The surface this nanobody covers on its target, a Streptomyces cupin, is built mainly from three stretches: a strand running into a proline-containing loop, a loop rich in small residues, and a segment near the C-terminus that mixes charged and hydrophobic side chains.

Target sequence: MHVIATTADDVTTTPNATMTALATPSRGSSELSTWHVDMPAGATGPEHSVSREQVWTLTAGSLEVTCGDRTEKVTAGRTLVLPADAPRRIHAPEAFQAYVAMRADGVVTVTGEDGTRVLPWAR

Starting nanobody (VHH) sequence: EVQLVESGGGLVQPGGSLRLSCAASGFLFDFIPESWVRQAPGKGLEWIGRISFSGKTTYNPSLKSLVTISRDNSKNTLYLQMNSLRAEDTATYYCATSRNMDVIDDFDYWGQGTTVTVSS

Structure prediction before any mutation:
């Protein structure tokens, strides 16, 4: 078993969010990647899909998730399941925090972009 | 912290060419589209264009023939190539990004700007 200590090197910042890697293969897990997301008010990520299911549990604030023609608001204390390969977009009408879990080999495809990307906070 | 630093500005003759650079730091550059914006003296902001993280570009139609935007993700650097420069292209040139990935006119993070002067 591994008890993982978070360091500054585990934090990745983008203009729309800050991700903190928790349990990932490079940090001692084998099957799952988990991370924390802090997304500021007004931020909106790109429309994308992920090759593995993701589970998002909100601990603060709220998000709006758009999948196809459907938009849902998710508030603190709630859990969101995002199916593999389903295009989605995340918007923060107010700042939010969430924990995310995914199988470690998940990759991202961004709508309108070529190829796939590895998530640095998941590896 | 998010930082954007422009360079490569200066004095250039009409009809000349210039390449501007924007060095990005403090954030993961690879997943983020970036924009170039300019402001002529005494004028409002004018969006020049945007490049996606994979290199797809969208330009202001009025400037499309004059500019080329590129990026080098291995160097965290955004470029603006300008050709056939005219006096009206005299401006301060900024690179910019937003916490909202779909926005082209309301940016949250800006560089300090680099000044291009086109005069004989």
């Amino acid at each position: 078993m591994h008890v993982i200590a978070t360091t500054a090197d585990d934090v990745t910042t983008t203009p729309n969010a800050t991700m903190t890697a928790l349990a990932t293969p490079s940090r001692g897990s084998s099957e799952l990647s988990t991370w924390h997301v802090d997304m500021p008010a007004g931020a909106t990520g790109p429309e994308h899909s992920v090759s593995r299911e993701q589970v998002w549990t909100l601990t603060a604030g709220s998000l709006e998730v758009t999948c196809g023609d459907r938009t849902e608001k998710v508030t603190a204390g709630r859990t969101l399941v995002l199916p593999a390969d389903a295009p989605r977009r995340i918007h923060a009408p107010e700042a939010f925090q969430a924990y995310v879990a995914m199988r470690a080999d998940g990759v991202v495809t961004v709508t309108g972009e070529d190829g796939t990307r590895v998530l640095p906070w998941a590896r | 912290e998010v930082q954007l630093v422009e360079s490569g500005g200066g004095l250039v003759q009409p009809g000349g060419s210039l390449r501007l650079s924007c060095a990005a730091s403090g954030f993961l550059f690879d997943f983020i589209p970036e924009s170039w914006v300019r402001q002529a003296p005494g004028k409002g902001l004018e969006w020049i264009g945007r490049i996606s993280f994979s290199g797809k570009t969208t330009y202001n139609p009025s400037l499309k023939s004059l500019v080329t935007i590129s990026r080098d993700n291995s160097k965290n650097t955004l470029y603006l190539q300008m050709n056939s420069l005219r006096a009206e292209d005299t401006a301060t040139y900024y690179c910019a990004t937003s916490r909202n990935m779909d926005v082209i006119d309301d940016f949250d993070y800006w560089g300090q700007g680099t000044t291009v002067t086109v005069s004989s």

Numbering is sequential along each chain and follows no antibody scheme. All structures and outcomes here are computational predictions about the interface, and none is measured.

In the starting design, CDR1 lies against target T12 to P15 and against R117, P120 and W121. CDR2 meets the target around E113, while CDR3 runs along the target loop from P40 to P46 and also reaches P15, N16 and R89. Each candidate makes one edit to the parent sequence, meaning the best binder so far, and is compared with it.

The first candidate is M101Y in CDR3, where methionine rests against target N16, G45 and P46 and shares a backbone hydrogen bond with T44. The result is a large predicted gain, and Y101 enters the parent sequence. Tyrosine gives up N16 but keeps the other contacts and adds a hydrogen bond to target E113, as does the backbone of binder F53. The ring probably suits the flat glycine-proline surface while its hydroxyl bridges to a second target loop.

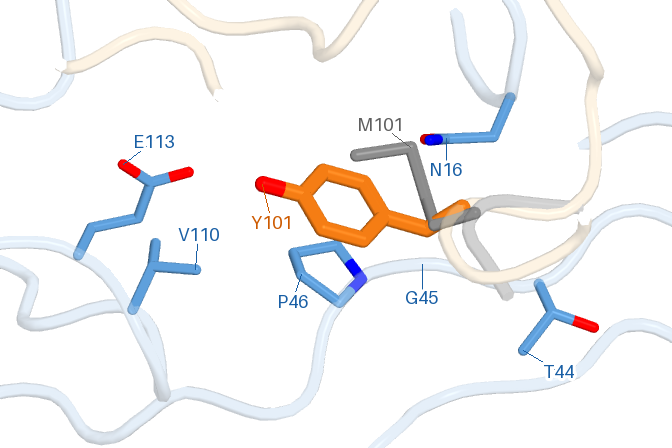
M101Y, with the old side chain in gray, the new one in orange, and target N16, T44, G45, P46, V110 and E113 in blue. Dashes in these pictures mark polar contacts in a single prediction; some don't hold up in repeat predictions, and the text doesn't count them.

I32P changes a CDR1 isoleucine that packs against target T14 and P15. The calculation strongly disfavors it. No reliable binding pose emerges, perhaps because proline both removes branched hydrophobic bulk and restricts the loop's backbone.

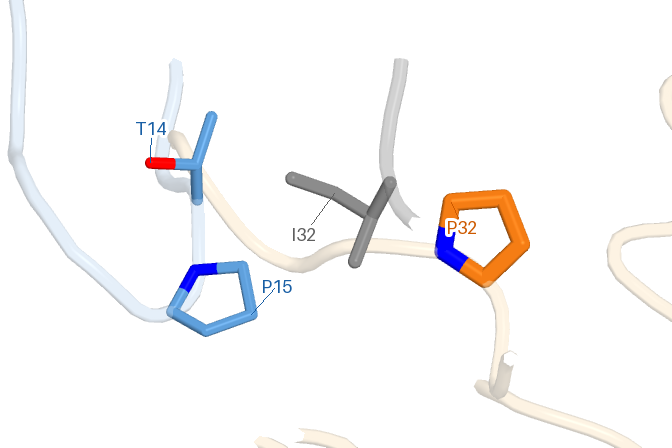
I32P overlaid on the parent pose, beside target T14 and P15.

In CDR2, S52E replaces a serine that hydrogen-bonds to target E113. This is predicted to destabilize the complex severely, leaving the binder's placement uncertain. A longer, acidic side chain would plausibly crowd E113 and repel its negative charge.

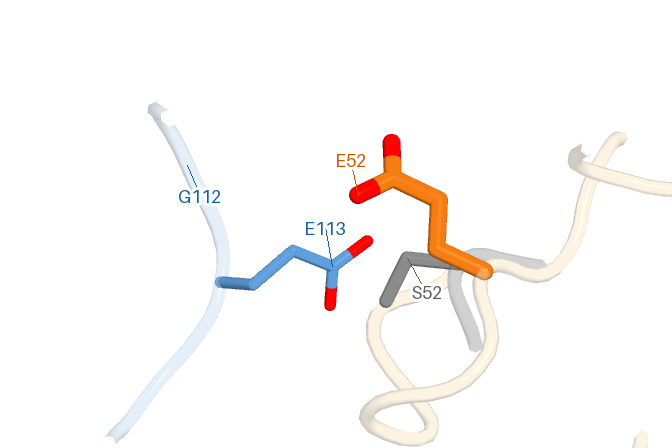
S52E on the parent pose, with target G112 and E113.

Nearby, binder S54 hydrogen-bonds to target E113 through both its backbone and its hydroxyl, and the next edit is S54R. It produces a large predicted loss, with no dependable pose. Arginine might seem a natural partner for an acidic loop, but it is probably too long to reproduce serine's close-range bonding.

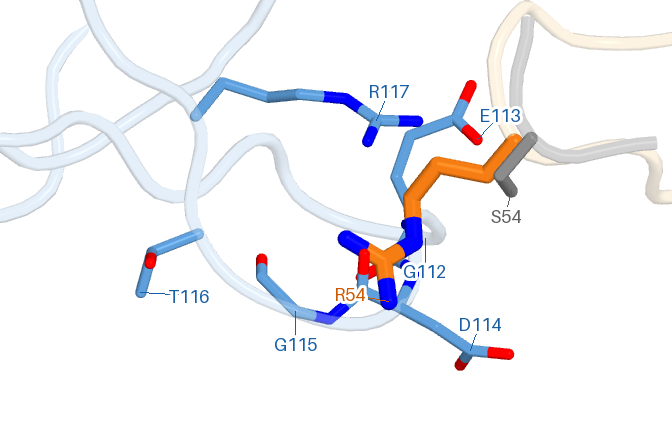
S54R on the parent pose, along target residues G112 to R117.

S98T adds a methyl group to a CDR3 serine that only grazes target P15. Binding is predicted to weaken sharply, and the model cannot place the binder with confidence. So faint a contact does not explain this, though branching close to the backbone may disturb the shape of CDR3.

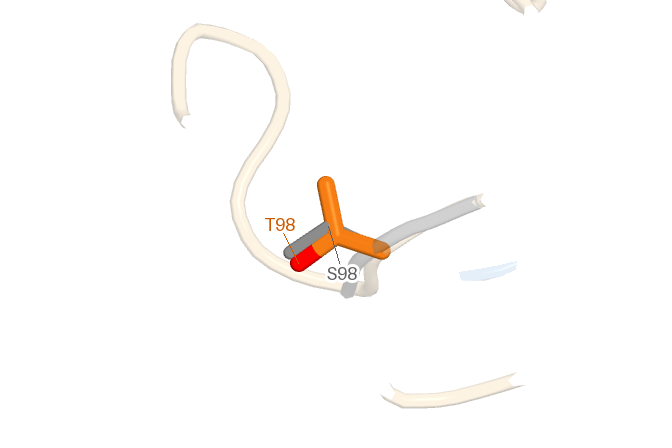
S98T, with no target residue close enough to draw.

K56T shortens a CDR2 lysine that, in the parent sequence, hydrogen-bonds to the backbone of target G112 and forms a salt bridge with D114. The candidate is disfavored by the calculation. Threonine makes no consistent target contact, presumably because it has neither the reach nor the positive charge of lysine.

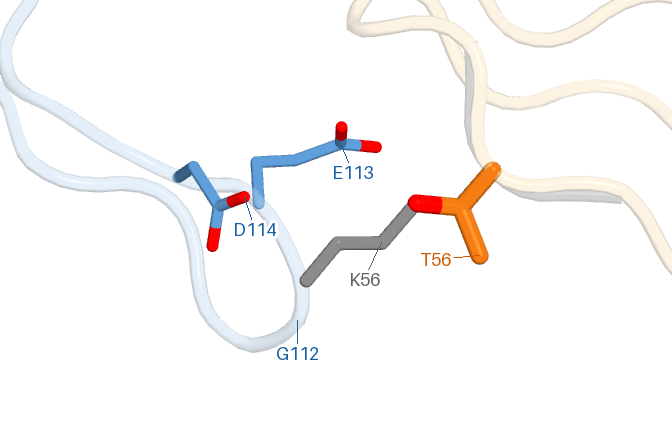
K56T near target G112, E113 and D114.

Y101A trims the CDR3 tyrosine that covers target G45 and P46, hydrogen-bonds to E113 and pairs its backbone with T44. The predicted loss is large, and no trustworthy pose remains. Alanine could in principle make the same backbone bond, which suggests that the side chain is needed to seat this part of the loop.

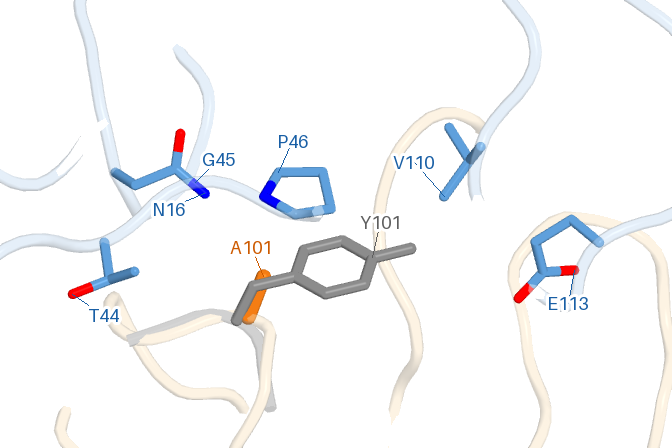
Y101A among target N16, T44, G45, P46, V110 and E113.

S98W puts tryptophan in place of the binder serine that brushes target P15. It is heavily disfavored by the calculation, which finds no convincing arrangement of the complex. Since threonine also fares badly, the loop may have room for only a small, unbranched residue here.

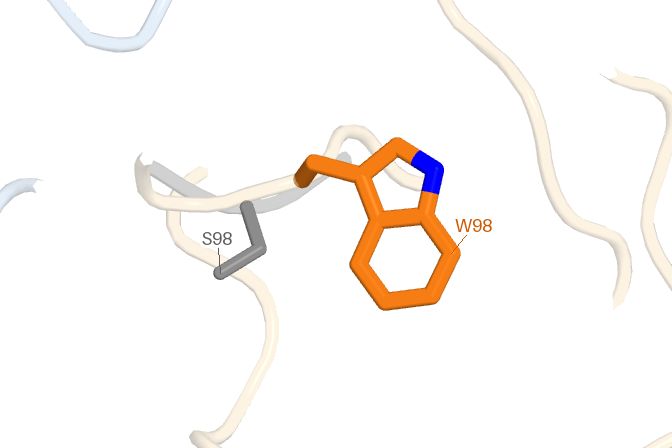
S98W on the parent pose, with no target residue within drawing range.

With Y101T, a short polar residue replaces the tyrosine that contacts target T44, G45, P46 and E113. The edit is predicted to destabilize the complex greatly, and its contacts cannot be read reliably. Keeping a hydroxyl appears insufficient, as threonine lacks the length and packing surface of either tyrosine or methionine.

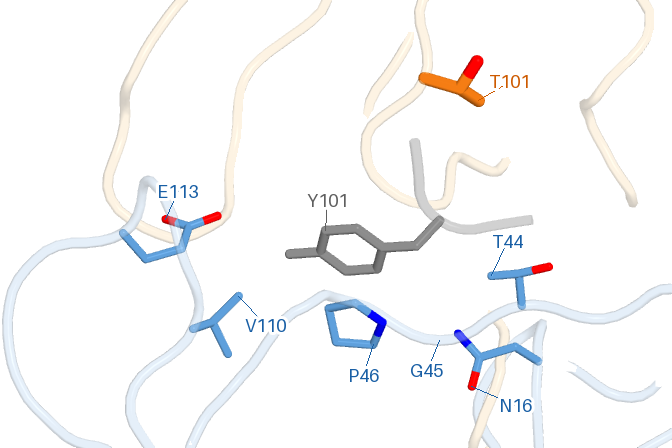
Y101T on the parent pose, near target N16, T44 to P46, V110 and E113.

S54D swaps aspartate for the CDR2 serine whose backbone and side chain both hold target E113. A large predicted loss follows, without a well-defined pose. Aspartate normally cannot donate the hydroxyl's hydrogen bond, and it brings negative charge to an acidic loop. With both charges disfavored, the position seems to need something small and neutral.

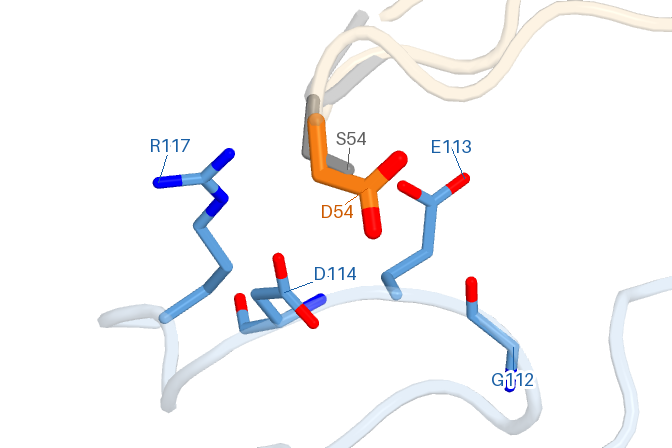
S54D on the parent pose, with target G112, E113, D114 and R117.

R99N alters a CDR3 arginine that lies across target G42 and A43, hydrogen-bonds to the backbone of A41 and pairs its own backbone with T44. It is predicted to weaken binding substantially. Asparagine keeps A43 and T44 and touches target N16, but loses A41 and G42. Elsewhere, binder Y101 gains packing against target V110, while binder F53 loses its backbone bond to E113. The shorter side chain probably cannot span the target loop.

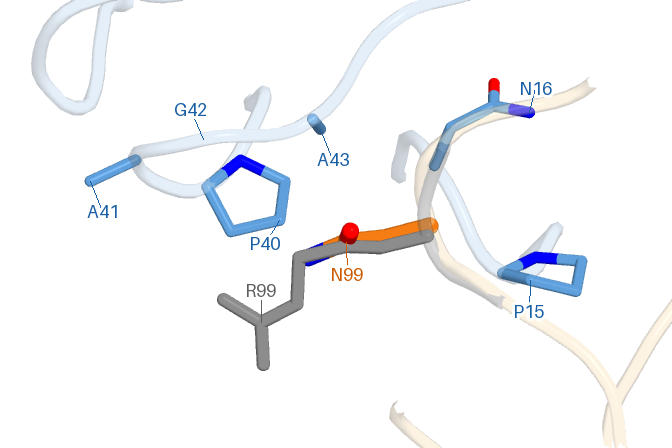
R99N with target P15, N16 and P40 to A43.

The CDR2 phenylalanine changed in F53R nestles against target V110, E113 and R117, with a backbone hydrogen bond to E113. The calculation disfavors this candidate by a wide margin and leaves its pose unresolved. Arginine likely sacrifices the ring's nonpolar packing while placing a positive charge beside target R117.

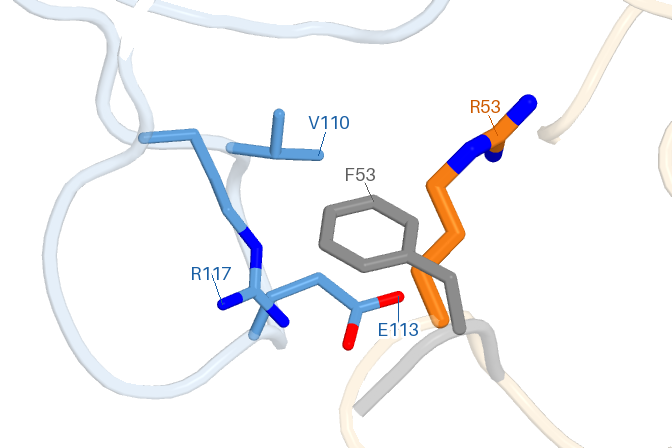
F53R on the parent pose, beside target V110, E113 and R117.

R99K substitutes lysine for the binder arginine that follows target A41 through T44. This gives a large predicted loss and no credible pose. Charge alone is apparently insufficient: arginine's flat guanidinium group may lie along the target backbone and hydrogen-bond to it in a way that lysine's amine cannot.

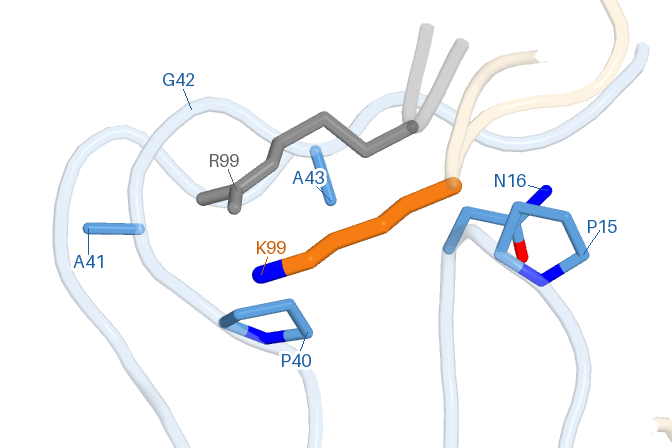
R99K on the parent pose, with target P15, N16 and P40 to A43.

One residue along CDR3, N100P replaces an asparagine that leans on target T44. The complex is predicted to be much less stable, and its geometry is uncertain. Both neighbors, binder R99 and Y101, make backbone hydrogen bonds to T44, so proline may bend the chain out of that pairing.

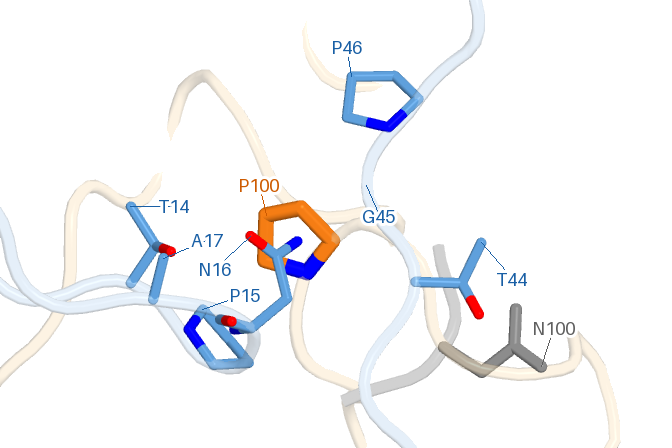
N100P on the parent pose, near target T14 to A17 and T44 to P46.

S54G removes the side chain of the binder serine that engages target E113 by hydroxyl and backbone. The outcome is a predicted loss, though a smaller one than with arginine or aspartate. Glycine retains only the backbone bond, while binder F53 loses its bond to E113 and binder N100 its packing against target T44. A small residue seems to preserve the pose, with serine's hydroxyl adding something further.

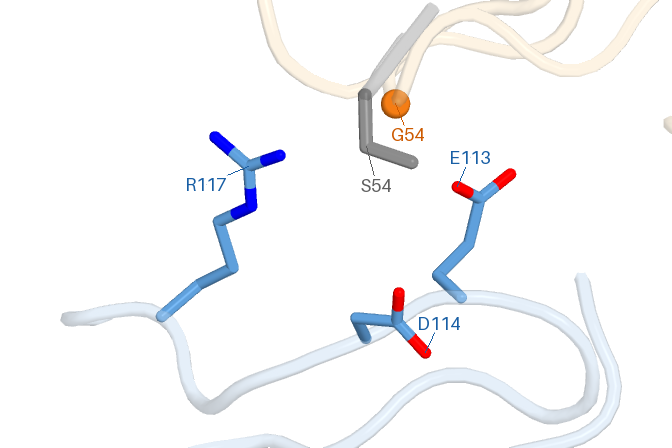
S54G beside target E113, D114 and R117.

S52G makes the same substitution at the other CDR2 serine that hydrogen-bonds to target E113. This candidate is favored by the calculation and becomes the parent sequence. Glycine itself hardly contacts E113, but binder S54 gains a hydrogen bond to the backbone of target D114, and binder Y101 now packs against target V110. Binder F27 loses contact with target T13. Extra room or backbone freedom may let the neighboring residues settle more closely, outweighing the lost hydroxyl.

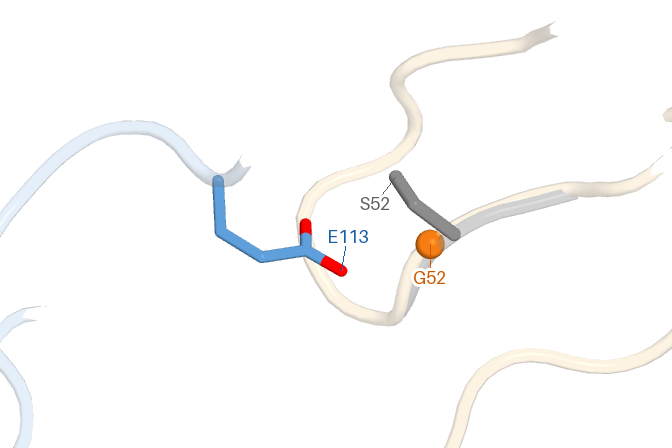
S52G next to target E113.

At the base of CDR3, T97F puts an aromatic ring where threonine packs against target P15. Binding is predicted to be far weaker. Phenylalanine still touches P15, and new contacts form between binder L28 and target T14 and between binder R99 and P15. However, binder I32 loses T14, and R99 loses both its packing against target G42 and its backbone bond to T44. The added bulk probably shifts CDR3 out of alignment with the target loop.

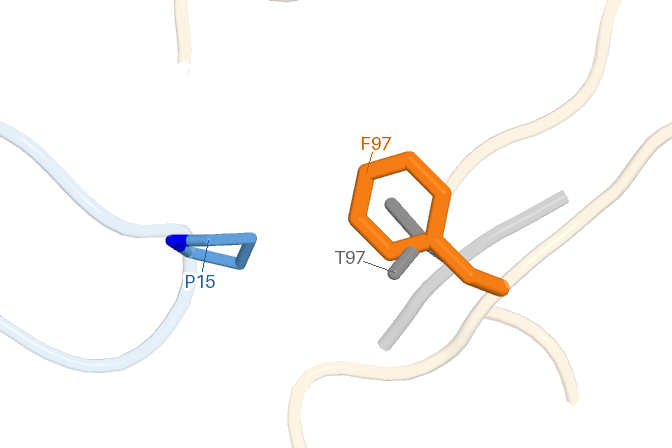
T97F against target P15.

V103S replaces a CDR3 valine that has no persistent contact with the target. The edit is predicted to stabilize the complex and is carried forward. Serine makes no steady contact either, and binder N100 loses hydrogen bonds to target T44, so the contacts do not explain the gain. A small polar residue may simply suit this part of the loop better.

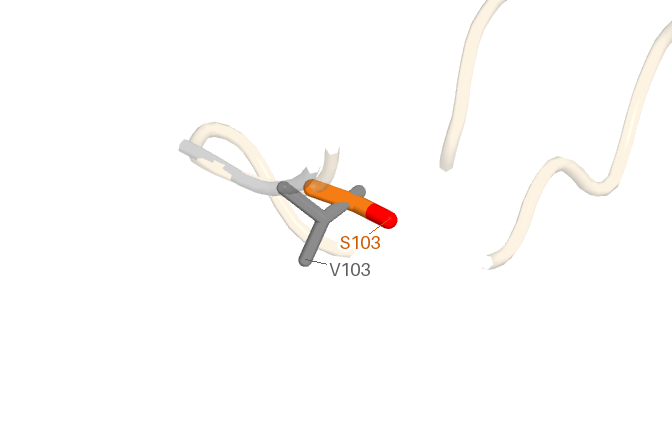
V103S, with no target residue near enough to show.

The best design of the series carries S52G/M101Y/V103S, a large predicted gain over the start with a confidently modelled interface.

Its sequence is: EVQLVESGGGLVQPGGSLRLSCAASGFLFDFIPESWVRQAPGKGLEWIGRIGFSGKTTYNPSLKSLVTISRDNSKNTLYLQMNSLRAEDTATYYCATSRNYDSIDDFDYWGQGTTVTVSS

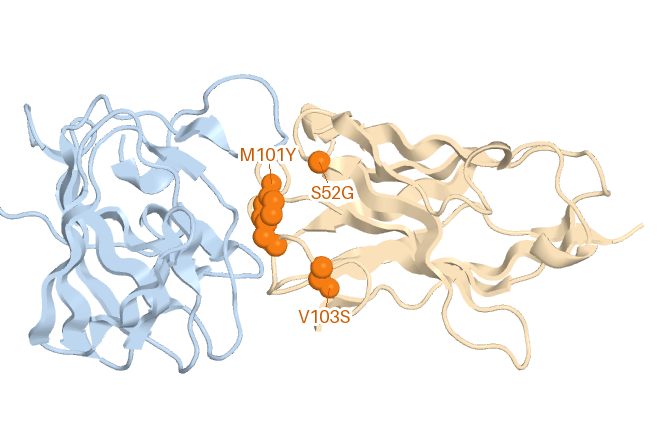
The whole final complex, with the target in pale blue, the binder in pale orange and the side chains that differ from the start as orange spheres.

Against this target, the predictions favor a CDR3 whose backbone pairs with target T44 from binder positions 99 and 101. Position 99 prefers arginine, which reaches along target A41 to A43, and neither lysine nor asparagine substitutes for it. Position 101 prefers a large side chain over target G45 and P46, with tyrosine the best of those tried. In the final model it also packs against target V110, although its hydrogen bond to E113 is no longer seen. Around these anchors, the calculation prefers threonine at 97, serine at 98, asparagine at 100 and serine at 103, so even positions with little target contact matter.

In CDR2, the favored arrangement around target E113 and D114 is glycine at 52, an aromatic ring at 53, a small hydrogen-bond donor at 54 and a long, positive lysine at 56. CDR1 supplies hydrophobic cover, with I32 on target T14 and P15, and L28 and F31 reaching target P120. Binder F27 and Y109 also pack around P15, and binder D30 and D102 form salt bridges with target R117 and R89, respectively. Of these latter positions, only I32 is tested by an edit, so the roles of the others rest on modelled contacts alone.

The predictions disfavor proline at binder positions 32 and 100, extra bulk at 97 or 98, and short replacements at 56, 99 or 101. They also disfavor every charged residue tried at 52 to 54, even positive ones facing the acidic loop, where close fit appears to count for more than opposite charge.